User: How can a nanobody grip a patch of helices and loops that mixes nonpolar side chains and backbone groups with charged residues? The target is a bacterial YCII-related domain-containing protein.

Target: MAAVSGHPPDITKEIRMRCMAIIKASPESEAGILPSERQLTAMGAFNQELLNAGVLLGGEGLHPSARGLRLQLDAHGSRVTSGPFAATGELIAGFWLLQVNTLDDAVAWLKRMPNPDNAPIEIELRPVFEAEDFGTAFTAEARALEDALRQQLAH

Starting nanobody: EVQLVESGGGVVQPGGSLRLSCAASGSSLSIQGAAWYRQAPGKQRELVALITAAGEIYSADSVKGRFTISRVNAKDTVYLQMNSLRPEDTALYYCYMFLKVSSDYGQYWGQGTLVTVSS

Folding the sequences together gives this model.
């Protein structure tokens, strides 16, 4: 019998990716309408499930854009613009930072999100940059500083 | 203290119209969002229409094209124009406002105004 052709296990295949899941604003959230007690309770249980599975790295809800500011910086200085802001579907109501294997895994988790109020909800999922994604522009010295900062934030 | 006062409810025949009003009382108010909800007997409360701080308007599919929310900031008042009324529109209608009061923000509810659509 010929020798079995194979590759050694690739331990790098166990490295997970980070994903930001961005909850888009809704007409309701931009009108200052709060989630129901039932929605908030259900979401808390879901967040606990994500945490127990080692998927949840962080997350927050945000106030309506009416309470927000935009800061614009350029070569000539800065400008602050007060909310509210238009194009509700382009605004942000909250986010999670997730530790997953793939974007499809993140989608599978978020499909389990409770929606007892039956509201339309849109979530945009974006892979987060890791150090290796920047190539040689991200020097060893810069990487070391970033690693130290992340370690401090984890404590 | 801020209070919301609804008015304009009543009894109307099918096909008729009503205009609901909701006025916020108090000083140094700014409407940051408003909505109308309704609750029919034996049903859950439902959103009818809303207006955001940016002035974007949304209506439930069941009333789209028939009901219009509007806002007059100078009067601290929101309205619901209800046209082509149907018996299934019979409900207690509640006003909701998200208000900036001086430097603070809050959510406020009215007591409701009854709309009855019957022959």
């Amino acid at each position: 019998m010929a020798a079995v052709s194979g590759h050694p296990p690739d331990i790098t295949k166990e490295i997970r990716m980070r994903c930001m899941a961005i909850i888009k604003a809704s007409p309701e959230s931009e009108a200052g309408i709060l989630p129901s007690e039932r929605q908030l309770t259900a979401m808390g249980a879901f967040n606990q499930e994500l945490l127990n599975a080692g998927v949840l790295l962080g997350g927050e809800g945000l106030h309506p854009s009416a309470r927000g500011l935009r800061l614009q910086l350029d070569a000539h200085g800065s400008r602050v613009t007060s909310g509210p802001f238009a194009a509700t579907g382009e605004l942000i109501a909250g986010f999670w930072l997730l530790q997953v294997n793939t974007l499809d895994d993140a989608v599978a988790w978020l499909k389990r999100m409770p929606n007892p109020d039956n509201a339309p909800i849109e979530i945009e999922l974006r892979p987060v940059f890791e150090a290796e994604d920047f190539g040689t522009a991200f020097t060893a010295e810069a990487r070391a500083l970033e690693d130290a900062l992340r370690q401090q934030l984890a404590h | 203290e801020v209070q919301l006062v609804e008015s304009g409810g009543g009894v109307v025949q099918p096909g008729g119209s009503l205009r609901l009003s909701c006025a916020a009382s108090g000083s140094s108010l700014s409407i940051q969002g408003a909505a109308w909800y309704r609750q029919a007997p034996g049903k859950q409360r439902e959103l009818v229409a809303l207006i955001t701080a940016a002035g974007e308007i949304y209506s439930a599919d069941s009333v789209k094209g028939r009901f219009t929310i509007s806002r007059v900031n100078a009067k601290d008042t929101v309205y619901l124009q209800m046209n082509s009324l149907r018996p299934e529109d019979t409900a207690l209608y509640y006003c909701y406002m998200f208000l900036k009061v001086s430097s603070d923000y809050g959510q406020y509810w009215g007591q409701g105004t009854l709309v009855t659509v019957s022959s």

Model: It has to cover the nonpolar surface while leaving polar groups satisfied. Here the binder's CDR2 meets target Pro27, Glu28, Glu30, Pro84 and Thr88, while CDR3 lies along Ala31 to Leu34, Pro64 and Arg67. Numbering is sequential along each chain, not an antibody scheme. Every structure and binding outcome is computed, not measured.

User: Should G33S with G106A be avoided in the binder?

Model: Yes, predicted binding drops sharply. Gly33 in CDR1 only grazes target Ala31, and Gly106 in CDR3 has no lasting contact. The variant cannot be placed reliably, and this trial cannot separate the substitutions.

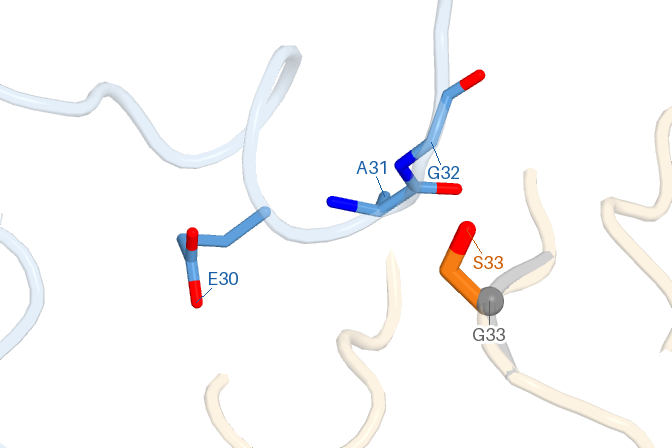
G33S overlaid on the parent pose near target Glu30, Ala31 and Gly32, with the old side chain gray, the new orange and the target blue. These views use one predicted model apiece and draw its polar contacts as dashes; the text counts only contacts that most of the models share.

User: Is complex formation favoured or disfavoured by G33S with T52N?

Model: Strongly disfavoured, in the prediction. Thr52 in CDR2 rests against target Pro27 and Glu30. Asparagine is more polar, but without a dependable pose its effect is unclear.

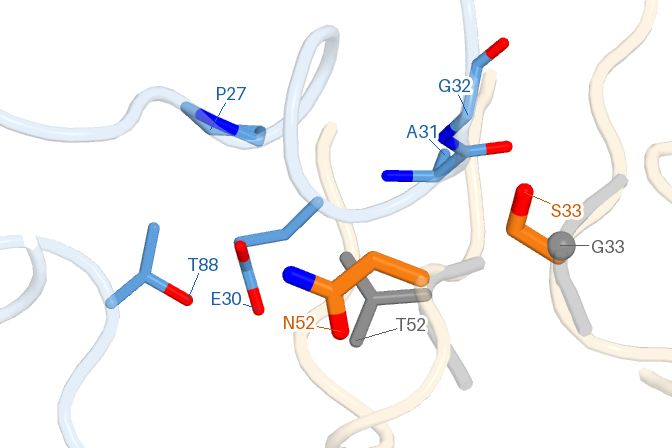
T52N and G33S overlaid on the parent pose near target Pro27, Glu30, Ala31, Gly32 and Thr88.

User: Which direction does affinity move with G33S alone?

Model: Far downward, as modelled, again with no reliable pose. This substitution could therefore account for both earlier losses. Glycine may leave room beside target Ala31, or allow a backbone shape that serine resists.

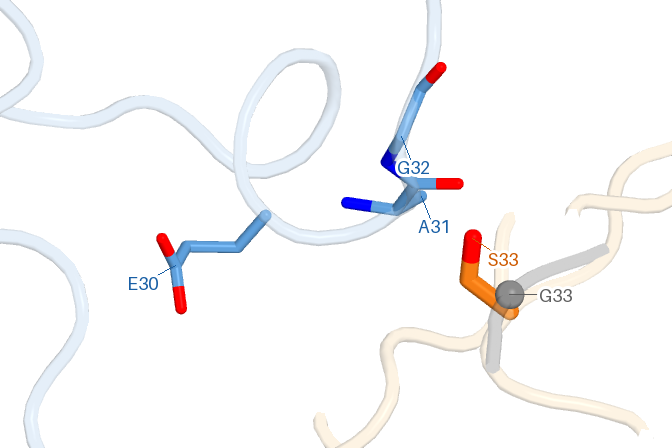
G33S overlaid on the parent pose near target Glu30, Ala31 and Gly32.

User: Is the A54V and F98I variant worth pursuing?

Model: No, it is predicted to bind much worse. Ala54 in CDR2 brushes target Pro84 and Phe85, while Phe98 in CDR3 covers Ala31, Gly32 and Pro64. No convincing pose remains; either branched replacement might fit poorly.

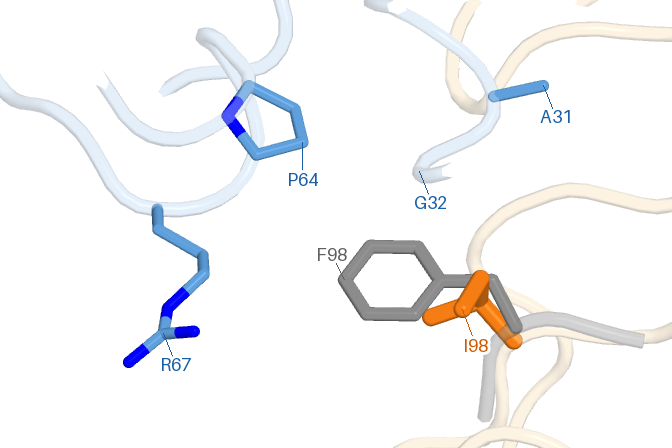
F98I beside target Ala31, Gly32, Pro64 and Arg67.

User: Should Q32N with Y58M be avoided?

Model: No, the pair boosts predicted binding and enters the parent sequence. In CDR1, Asn32 settles against target Ala66, which glutamine only skims. In CDR2, flexible Met58 keeps tyrosine's contact with Pro27 and adds Glu28. Either could supply the gain.

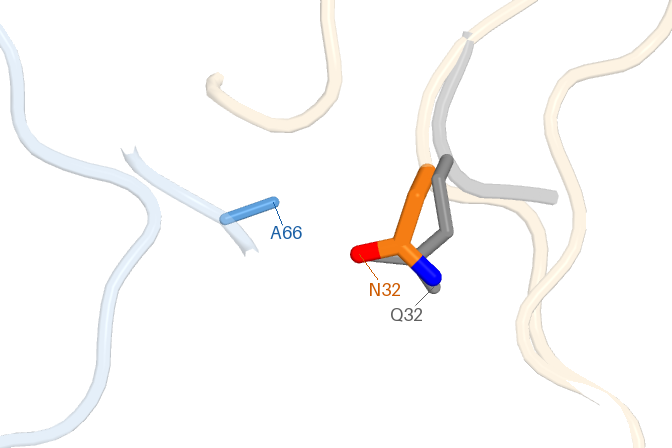
Q32N beside target Ala66.

User: Does T52I favour or disfavour the complex?

Model: It disfavours the modelled complex. Isoleucine keeps target Glu30 and Ala31 but loses Pro27, and binder Ala54 leaves Pro84. New hydrogen bonds from CDR3 to the target backbone do not compensate, suggesting that the smaller threonine seats CDR2 better.

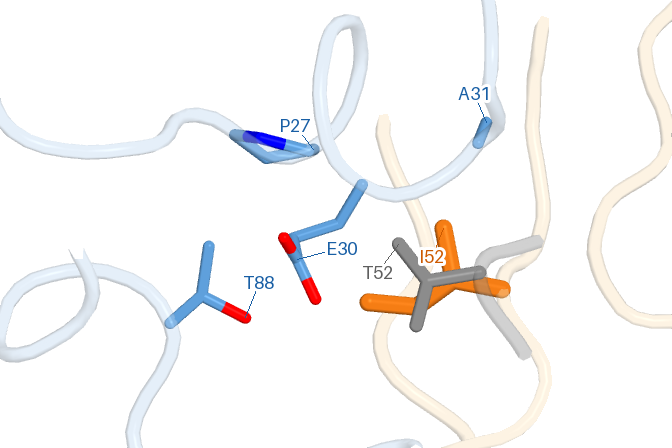
T52I beside target Pro27, Glu30, Ala31 and Thr88.

User: Which way does affinity move with A53F?

Model: Steeply downward, by prediction. Both side chains at this CDR2 position touch target Pro84, and binder Glu56 gains Pro27. The contacts do not explain the loss, though the ring may be too bulky.

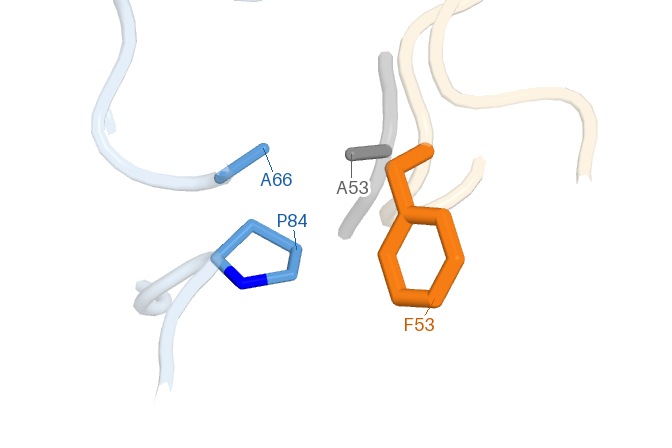
A53F beside target Ala66 and Pro84.

User: Is F98Y worth pursuing?

Model: Yes, it is expected to bind better and joins the parent sequence. The ring still covers target Ala31, Gly32 and Pro64, and its new hydroxyl hydrogen-bonds to Arg67. That plausibly outweighs binder Asn32 slipping off Ala66.

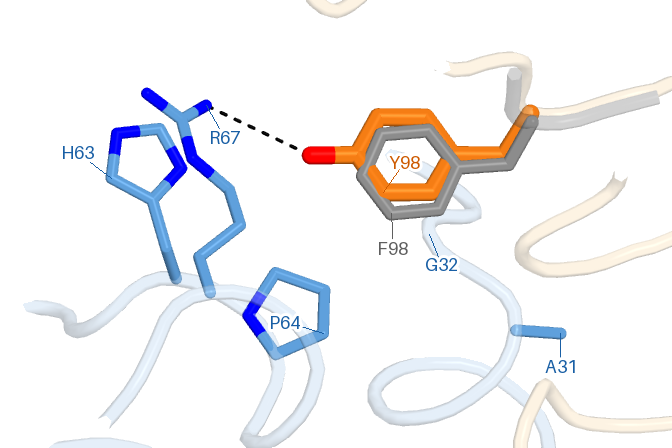
F98Y beside target Ala31, Gly32, His63, Pro64 and Arg67.

User: Should I51P with Y105A be avoided?

Model: Yes, computed binding falls steeply, leaving no trustworthy pose. Ile51 in CDR2 hardly reaches target Ala31, but proline could distort its strand. Alanine removes the CDR3 ring that lies against Arg67. Either could be responsible.

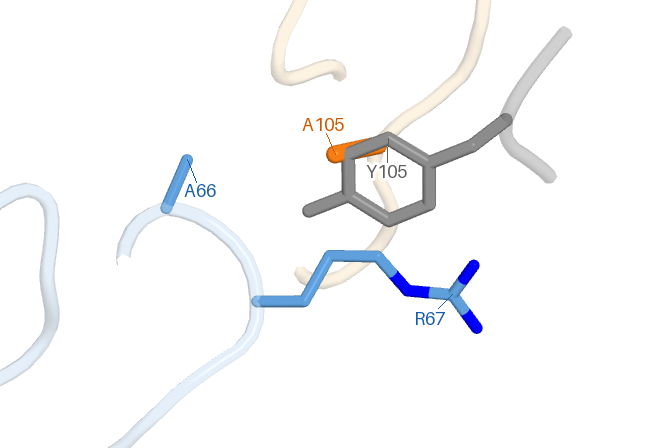
Y105A beside target Ala66 and Arg67.

User: Is complex formation favoured or disfavoured by Y98D?

Model: Disfavoured, in the model. Aspartate forms a salt bridge with target Arg67 and keeps Gly32, but gives up Ala31 and Pro64. Binder Gln107 also loses its hydrogen bond to the Gly32 backbone. Despite small packing gains elsewhere, charge pairing seems a poor replacement for the ring.

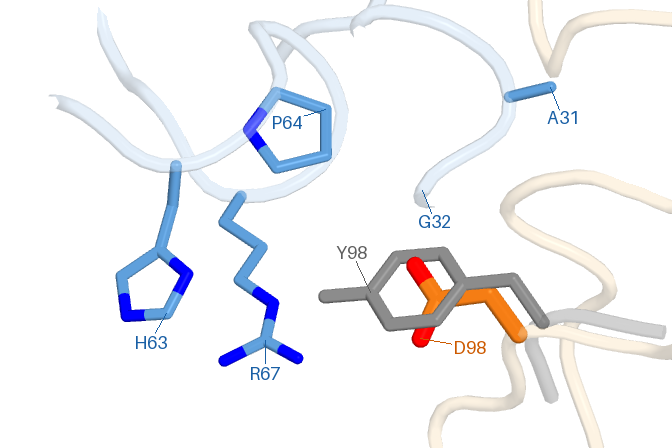
Y98D beside target Ala31, Gly32, His63, Pro64 and Arg67.

User: Where does affinity go with Y96F and Y105W?

Model: Upward, as predicted, so both pass into the parent sequence. In CDR3, Phe96 gives up tyrosine's hydrogen bond to the target Gly32 backbone and lies against Gly32 and Ile33. The broader Trp105 spans Ala66 as well as Arg67, and binder Asn32 regains Ala66. Wider packing may explain the gain, but neither substitution is isolated.

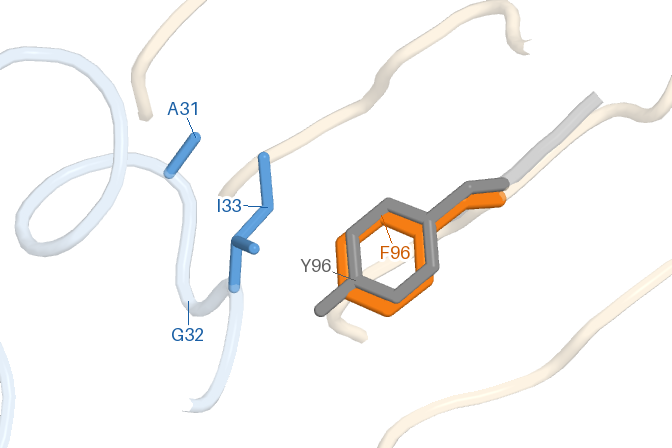
Y96F beside target Ala31, Gly32 and Ile33.

User: Is the A34S and L50Y variant worth pursuing?

Model: No, its predicted binding is far weaker. CDR1 position 34 only grazes target Ala31 either way. In CDR2, Tyr50 keeps leucine's contacts with Pro27 and Glu28 and adds Ile33. These contacts leave the drop unexplained.

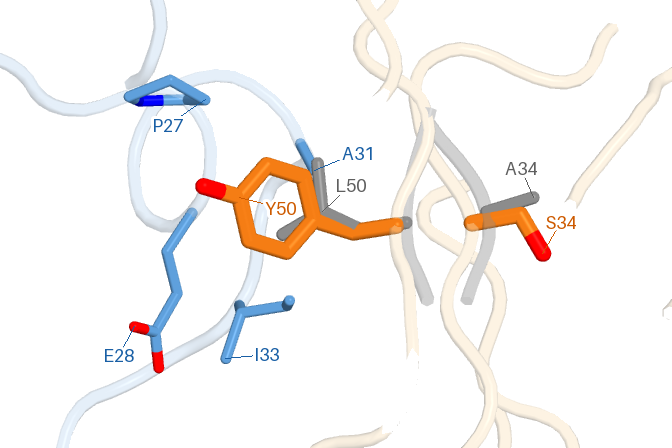
L50Y and A34S beside target Pro27, Glu28, Ala31 and Ile33.

User: Should F96M be avoided?

Model: Yes, modelled binding drops. Methionine holds target Ile33 but loses Gly32, and binder Tyr98 loses Ala31 while Leu50 picks it up. A flat ring probably suits the exposed backbone at glycine better than a flexible chain does.

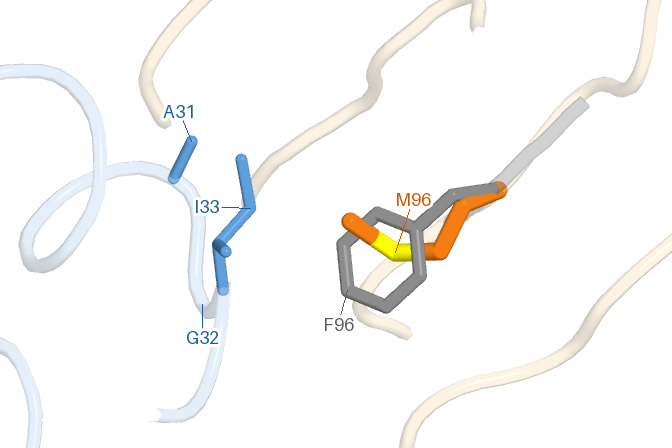
F96M beside target Ala31, Gly32 and Ile33.

User: Do N32L and Y98H together favour or disfavour the complex?

Model: They are predicted to disfavour it. Leu32 touches target Ala66 as asparagine does. His98 keeps Gly32 and Pro64 and both touches and hydrogen-bonds to Arg67, but loses Ala31. Binder Trp105 also leaves Ala66, while Glu56 gains Pro27. The lost packing may matter, though the two substitutions cannot be separated.

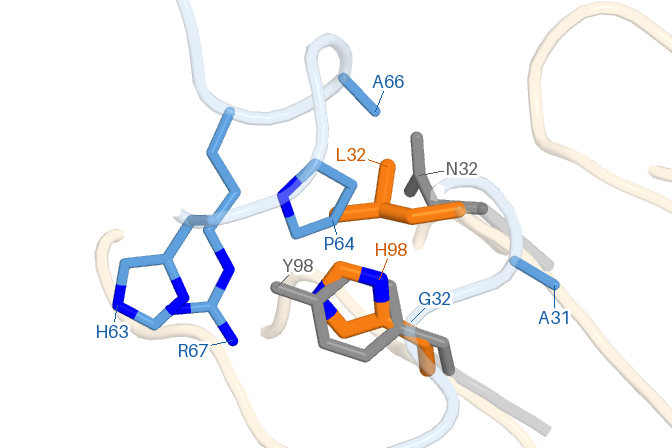
Y98H and N32L beside target Ala31, Gly32, His63, Pro64, Ala66 and Arg67.

User: Which direction does affinity move with M58E?

Model: Nowhere much; predicted affinity stays about level, and the parent sequence keeps methionine. Both residues touch target Pro27, perhaps because glutamate's methylene groups offer similar packing.

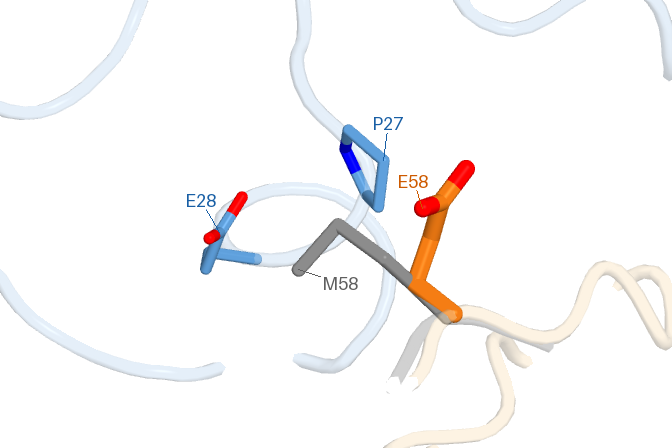
M58E beside target Pro27 and Glu28.

User: Is A34L with W105F worth pursuing?

Model: No, it is expected to bind much worse. Leu34 still only skims target Ala31, and Phe105 retains Ala66 and Arg67. Binder Thr52 loses Ala31, while framework Tyr37 gains Ile33. Such modest shifts hardly explain the loss; leucine might crowd the nanobody's core, or the smaller ring might cover less surface.

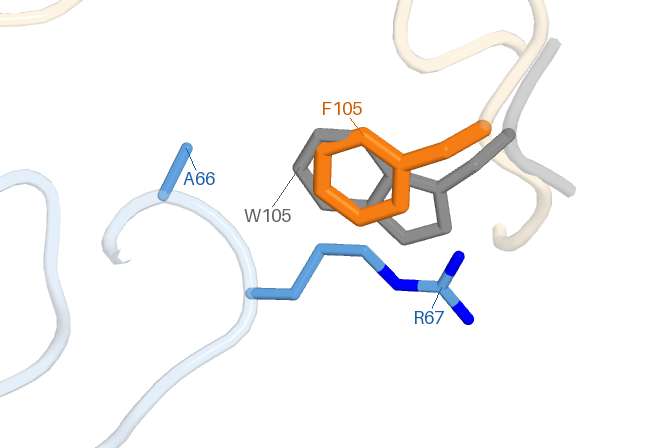
W105F beside target Ala66 and Arg67.

User: Which design comes out best overall?

Model: The one carrying Q32N, Y58M, Y96F, F98Y and Y105W. Its predicted binding is far better than the starting nanobody's, and its interface is modelled with confidence.

Final nanobody: EVQLVESGGGVVQPGGSLRLSCAASGSSLSINGAAWYRQAPGKQRELVALITAAGEIMSADSVKGRFTISRVNAKDTVYLQMNSLRPEDTALYYCFMYLKVSSDWGQYWGQGTLVTVSS

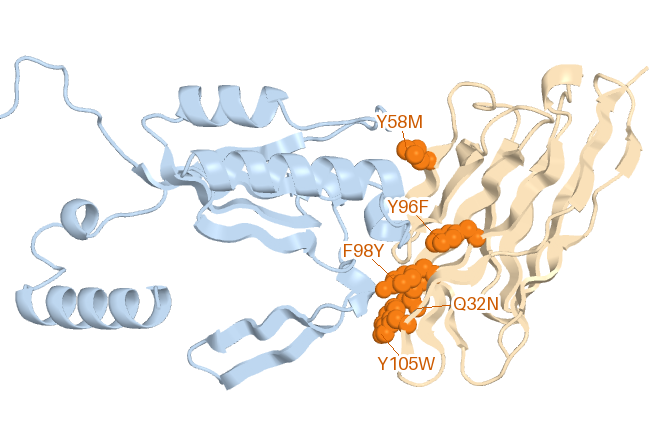
The final complex, with the target pale blue, the binder pale orange and side chains that differ from the start as orange spheres.

User: What does this target want from a binder?

Model: The predictions favour aromatic rings in CDR3: Phe96 on target Gly32 and Ile33, Tyr98 across Ala31, Gly32 and Pro64, and Trp105 over Ala66 and Arg67. Tyr98's hydrogen bond to Arg67 is absent from the final model, so its packing looks more dependable. Polar anchors come from binder Gln107 to the Gly32 backbone and binder Glu56 to Thr88, while Asn32 rests on Ala66.

In CDR2, they favour modest side chains: Leu50 and Thr52 around target Pro27, and Ala53 and Ala54 against Pro84. Position 58 accepts methionine or glutamate.

They argue for keeping binder Gly33, and against isoleucine at 52, phenylalanine at 53, methionine at 96 and trading the ring at 98 for a salt bridge. Binder Ala34 is safest left alone, although its substitutions appear only in pairs.